# Ranking antibody mutants against a DUF1330 domain-containing protein

The target is a DUF1330 domain-containing protein: MCYNSEQCSSPSADQFPGKEETDMSAYLITDVEITDESLYAQFREQVTPVIESHGGRFVARGGEIEVNEGAWAPKRIAIMEFDSMERIRSFLASPEFKALNDIRTRSSNINIVLVDGV

The starting antibody Fv, numbered sequentially along each chain, is: VH: EVQLVESGGGLVQPGRSLRLSCTASGFTFSDAGMSWVRQAPGKGLEWVAEIVKFDKKIHTEYAESVKGRFTISRDDSKSIVYLQMNSLRTEDTALYYCTRVLIERREGRPATSFLMDVWGKGTTVTVSS VL: DIQMTQSPSSVSASVGDRVTITCRASQSVNSYLNWYQQKPGKAPKLLIYAANRLQSGVPSRFSGSGSGTDFTLTISSLQPEDFASYFCQQDNRYPYTFGGGTKVEME

Every structure and binding outcome here is a computed prediction, and nothing has been measured.

1. The first mutant carries heavy D55→Y, in CDR-H2. In the starting design, which is the current lead, this aspartate forms a hydrogen bond with target S90. The mutation is predicted to impair binding, so D55 stays. The mutant cannot be placed on the target with confidence, which leaves the tyrosine's contacts unknown. A bulky ring may simply fit poorly where a short, acidic side chain sat.

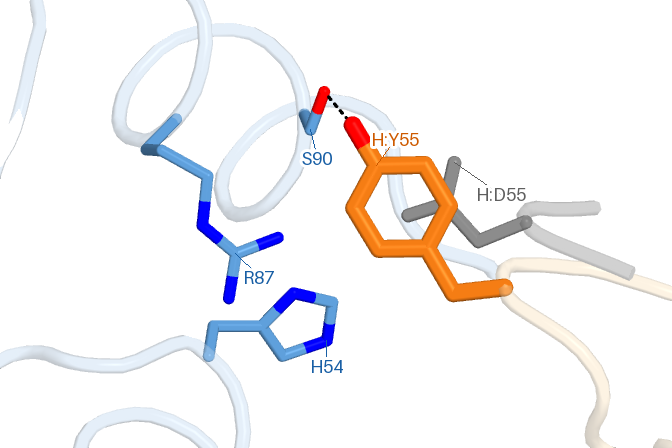
Heavy D55→Y near target H54, R87 and S90, with the old side chain in gray, the new one in orange and target residues in blue. Throughout, dashed lines are the polar contacts of just the one model drawn; a bond that most other predictions lack is treated as absent in the text.

2. Heavy H59→L changes a CDR-H2 histidine that rests against target P95. Predicted affinity is lower than that of the current lead, and the histidine is kept. No reliable structure of the complex emerges. Flat rings often stack well on proline, so a plausible reading is that branched leucine, although hydrophobic, has the wrong shape for this contact.

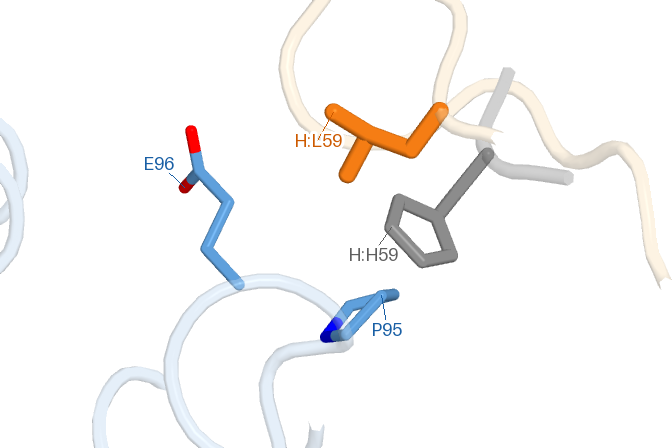
Heavy H59→L beside target P95 and E96.

3. Heavy F54→W enlarges a CDR-H2 ring that lies across target S90, A93, S94 and P95. This binder is predicted to bind more strongly than the current lead and takes its place. Tryptophan keeps that packing and adds hydrogen bonds to both the side chain and the backbone of target S90. Heavy D55 gives up its own bond to that serine, while light Y94 gains contact with target P95. The indole probably helps by combining a broad face with a well-placed hydrogen bond donor.

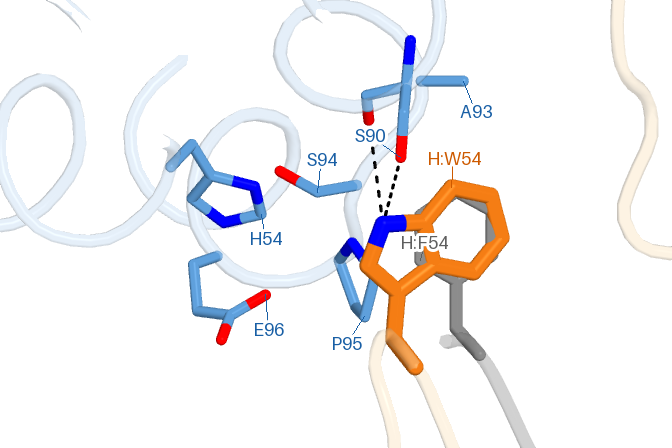
Heavy F54→W among target H54, S90, A93, S94, P95 and E96.

4. Heavy D55→K reverses the charge of a residue that now only grazes target H54 and S90. The modelled effect on binding is a severe impairment, and the mutation is dropped. Without a trustworthy pose the cause is uncertain, but lysine may be repelled by nearby target R87. Both replacements tried here also remove a negative charge and add length, and either change could matter.

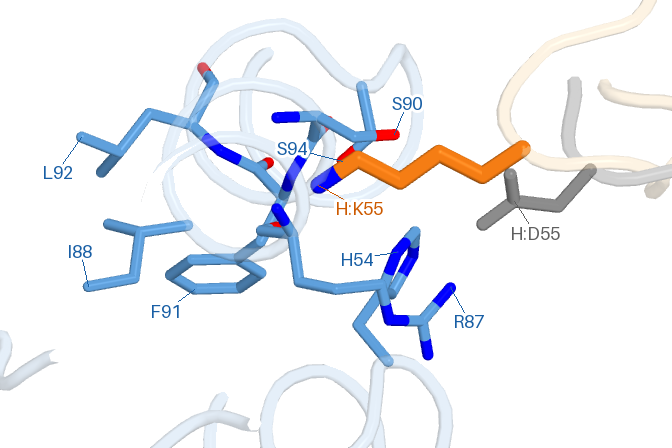
Heavy D55→K laid onto the current lead's pose, with nearby target residues including H54, R87 and S90.

5. In CDR-H3, heavy T112→Y puts an aromatic ring in place of a small threonine that contacts target A93. Computed affinity is higher, making this mutant the current lead. The tyrosine still meets A93 and also hydrogen bonds to target E86. The binder shifts, so heavy A111 settles against target R89, heavy R105 comes close to that same positive residue, and heavy F114 leaves target K98. The larger ring may fill the space better, though the movement makes it hard to credit any single contact.

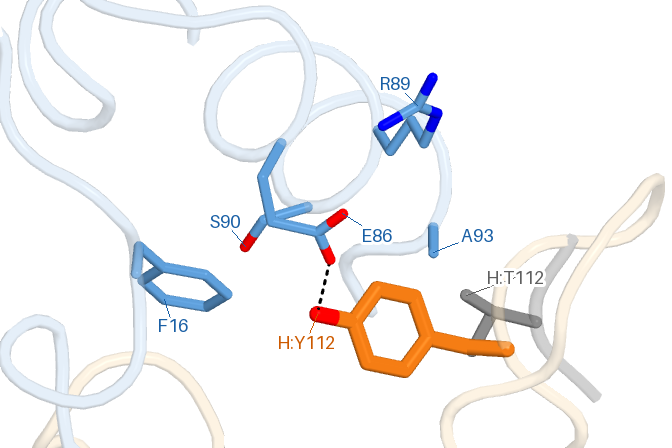
Heavy T112→Y near target E86, R89, S90 and A93, with the old binder laid onto the new pose.

6. Heavy K57→S shortens a CDR-H2 lysine that just brushes target S53. This binder is expected to bind about as strongly as the current lead, which keeps its lysine. The pose shifts, and the serine makes no lasting contact with the target. The position probably lies too far toward the edge of the interface for this loss of length and charge to count.

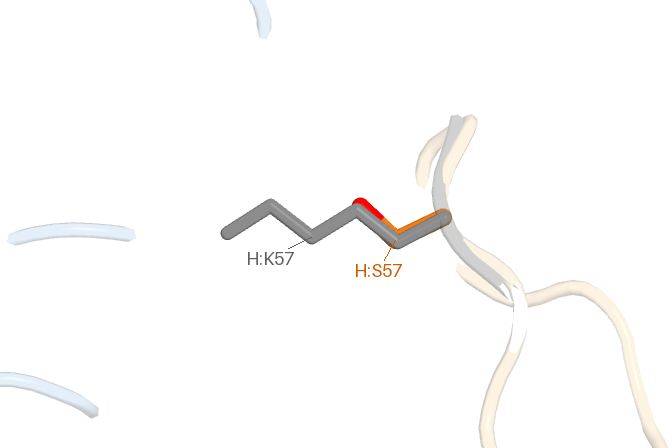
Heavy K57→S, with the old binder laid onto the new pose and no target residue near enough to draw.

7. Heavy Y112→W replaces the tyrosine that sits against target A93 and hydrogen bonds to target E86. The prediction is a wash, so Y112 remains. Tryptophan keeps the contact with A93 but lacks the hydrogen bond. That suggests aromatic bulk matters more here than the bond to E86, although the larger ring could also be making up for its loss.

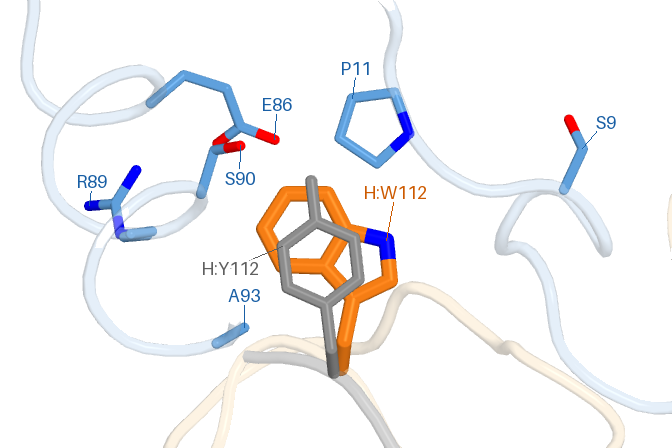
Heavy Y112→W near target E86, R89, S90 and A93, with the old binder overlaid on the new pose.

8. Light R93→S, in CDR-L3, removes an arginine that stretches along target N101, D102 and T105 and hydrogen bonds to T105. Against the current lead, predicted affinity is higher, and the serine is carried forward. It touches only target D102, but light Q27 gains a hydrogen bond to that aspartate. A small, neutral side chain may let its neighbors approach more comfortably, so a residue with many contacts is not necessarily the best choice for its position.

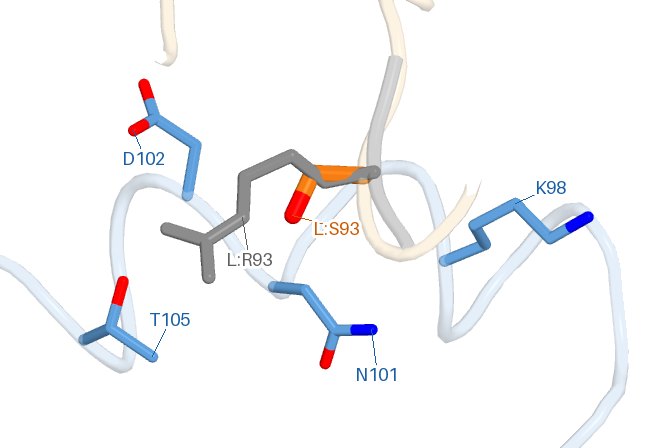
Light R93→S alongside target K98, N101, D102 and T105.

9. Heavy S113→L puts a hydrophobic side chain at a CDR-H3 position that has no stable contact with the target. In the model, this binder holds on about as well as the current lead, and S113 is retained. Leucine finds no steady partner either, although neighboring heavy Y112 picks up packing against target E86. Extra hydrophobic surface presumably offers little unless it reaches the target.

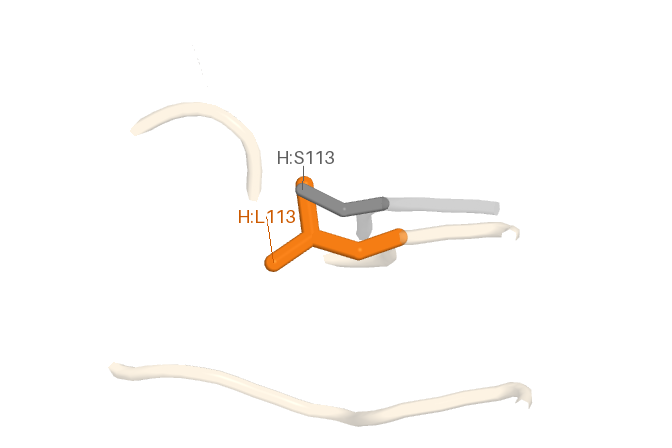
Heavy S113→L, with no target residue close enough to show.

10. Light Y94→E swaps in an acid for the CDR-L3 ring that nestles against target P95, K98 and A99. The predicted result is a large impairment, so the tyrosine stays. In a shifted pose, glutamate touches A99 and makes a backbone-to-backbone hydrogen bond with K98, but the packing on P95 and K98 is gone. Heavy H59 loses target E96, heavy Y112 loses target R89, and light Y96 loses its hydrogen bond to target K98. A new salt bridge from heavy D55 to target R87 and a backbone hydrogen bond from light D91 to target K98 apparently cannot make up for the missing ring.

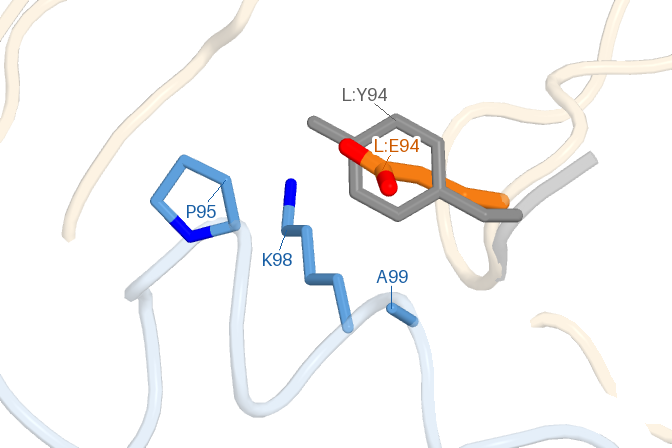
Light Y94→E by target P95, K98 and A99, with the old binder laid onto the new pose.

11. Light D91→Q neutralizes a CDR-L3 aspartate in only marginal contact with target K98. Modelled affinity is higher, and this mutant becomes the current lead. Glutamine itself hardly reaches the lysine, so its own contacts do not explain the result. Around it, heavy F114 regains packing on target K98 and light Y94 adds a backbone-to-backbone hydrogen bond there, while packing is lost between light Y96 and target K98 and between heavy R105 and target E86. Removing the charge may help the loops settle around the lysine.

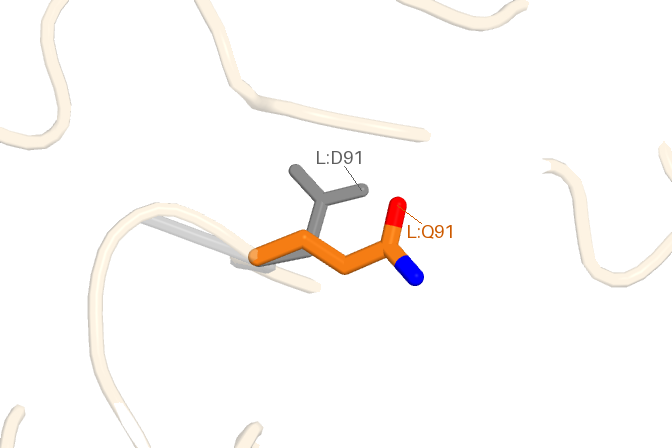
Light D91→Q, with no target residue within drawing range.

12. Light Y94→H puts a smaller, more polar ring in place of the tyrosine, which covers target P95, K98 and A99 and now bonds to the K98 backbone. This binder is predicted to bind far more weakly than the current lead and is set aside. It yields no dependable pose. Histidine probably offers too little hydrophobic surface for a patch made of proline, alanine and the stem of a lysine.

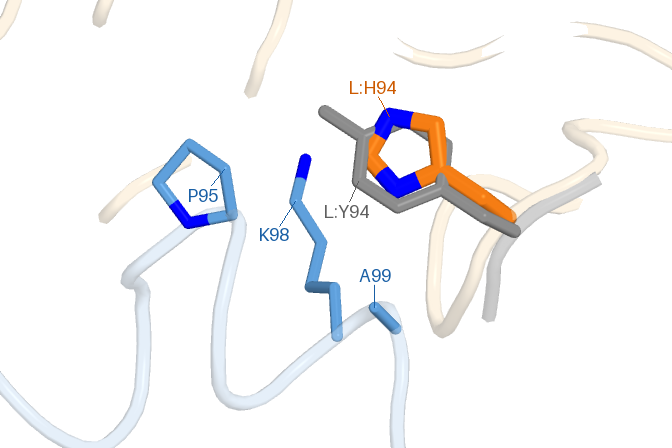
Light Y94→H laid onto the current lead's pose, next to target P95, K98 and A99.

13. Heavy W54→Y exchanges one aromatic hydrogen bond donor for another. The tryptophan spans target S90, A93, S94 and P95 and bonds to the side chain and backbone of S90. The computed effect is a major impairment, and W54 is kept. The mutant's placement is too uncertain to read contacts from. Tyrosine has a narrower ring and carries its donor at the tip, so it likely cannot pack and bond at once as the indole does.

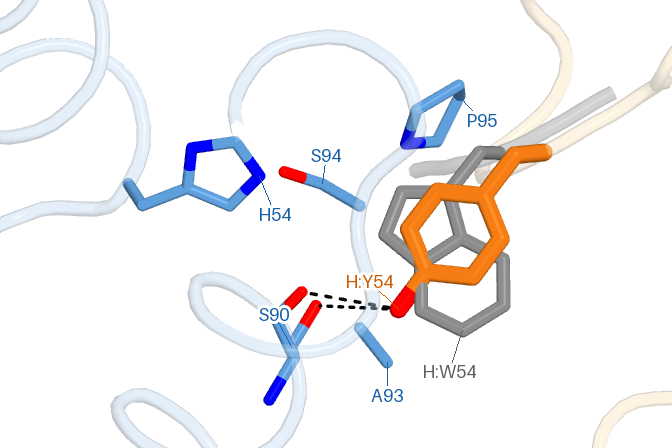
Heavy W54→Y among target H54, S90, A93, S94 and P95.

14. Light Y94→R brings a long, positive side chain to the tyrosine's place against target P95, K98 and A99. Predicted affinity is far lower than the current lead's, so the lead is unchanged. No convincing bound arrangement is found. Repulsion from target K98 could contribute, but glutamate also fares badly here, which points to the loss of the tyrosine ring as the shared cause.

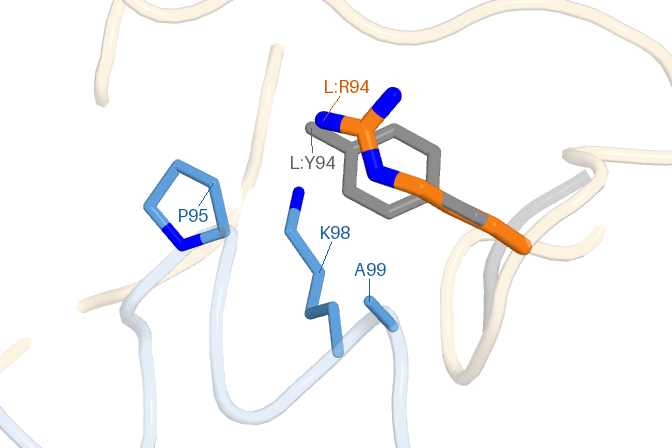
Light Y94→R overlaid on the current lead's pose, with target P95, K98 and A99.

15. Light S93→D adds a negative charge where serine touches target D102. This binder is expected to bind much more weakly than the current lead, and the serine stays. The model gives no reliable pose, but two aspartates side by side would likely repel each other. Taken with the arginine that first occupied this position, the result suggests a preference for something both small and uncharged.

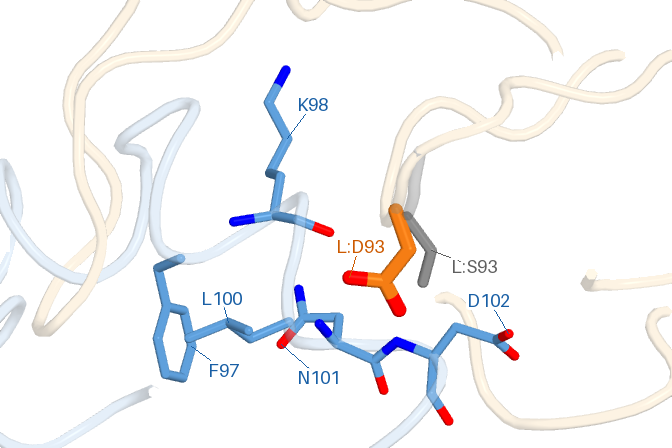
Light S93→D laid onto the current lead's pose, with nearby target residues including K98, N101 and D102.

16. Light Y94→Q substitutes a neutral, flexible amide for the ring lying on target P95, K98 and A99. The prediction is a sharp impairment, and Y94 is retained. The glutamine's contacts cannot be assigned with confidence. Since acidic, basic and neutral polar replacements all fall well short, tyrosine's broad packing surface is probably what this site rewards.

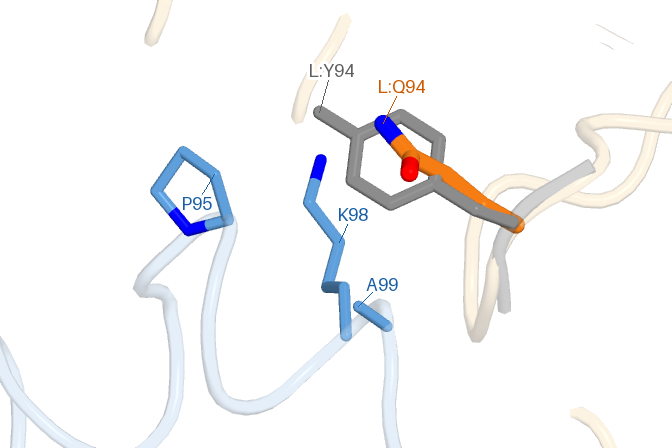
Light Y94→Q placed on the current lead's pose, beside target P95, K98 and A99.

The best design in the series combines heavy F54→W and T112→Y with light R93→S and D91→Q. It ranks far above the start in predicted binding, and its interface is modelled with confidence.

Its sequence is: VH: EVQLVESGGGLVQPGRSLRLSCTASGFTFSDAGMSWVRQAPGKGLEWVAEIVKWDKKIHTEYAESVKGRFTISRDDSKSIVYLQMNSLRTEDTALYYCTRVLIERREGRPAYSFLMDVWGKGTTVTVSS VL: DIQMTQSPSSVSASVGDRVTITCRASQSVNSYLNWYQQKPGKAPKLLIYAANRLQSGVPSRFSGSGSGTDFTLTISSLQPEDFASYFCQQQNSYPYTFGGGTKVEME

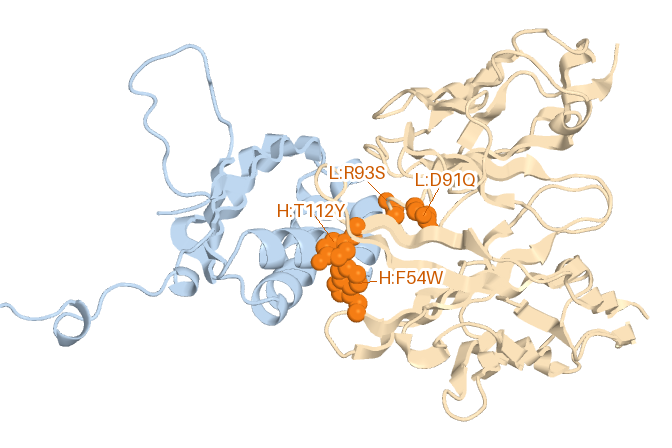
The whole final complex, with the target in pale blue, the binder in pale orange and the side chains that differ from the start as orange spheres.

So what does this target want from a binder? The predictions favor aromatic side chains laid along its mostly helical stretch from E86 to R106. Heavy 54 does best as tryptophan, which covers target A93 to P95 and hydrogen bonds to target S90. Light 94 does best as tyrosine, against target P95, K98 and A99. Heavy 112 takes either tyrosine or tryptophan over target A93, and heavy 59 favors histidine over leucine beside target P95.

Around those rings, the predictions favor a small, neutral residue at light 93, glutamine over aspartate at light 91, and aspartate at heavy 55. Other contacts support the modelled interface but are untested by mutation: heavy V52 meets target P95, heavy R105 forms a salt bridge with target E86, heavy F114 and light Y96 hold target K98, and light Q27 hydrogen bonds to target D102 and T105.

The changes tried at heavy 57 and 113 make little predicted difference. The ones to avoid are an acid at light 93 facing target D102, lysine or tyrosine at heavy 55, tyrosine at heavy 54, and charged or more polar substitutes for light Y94.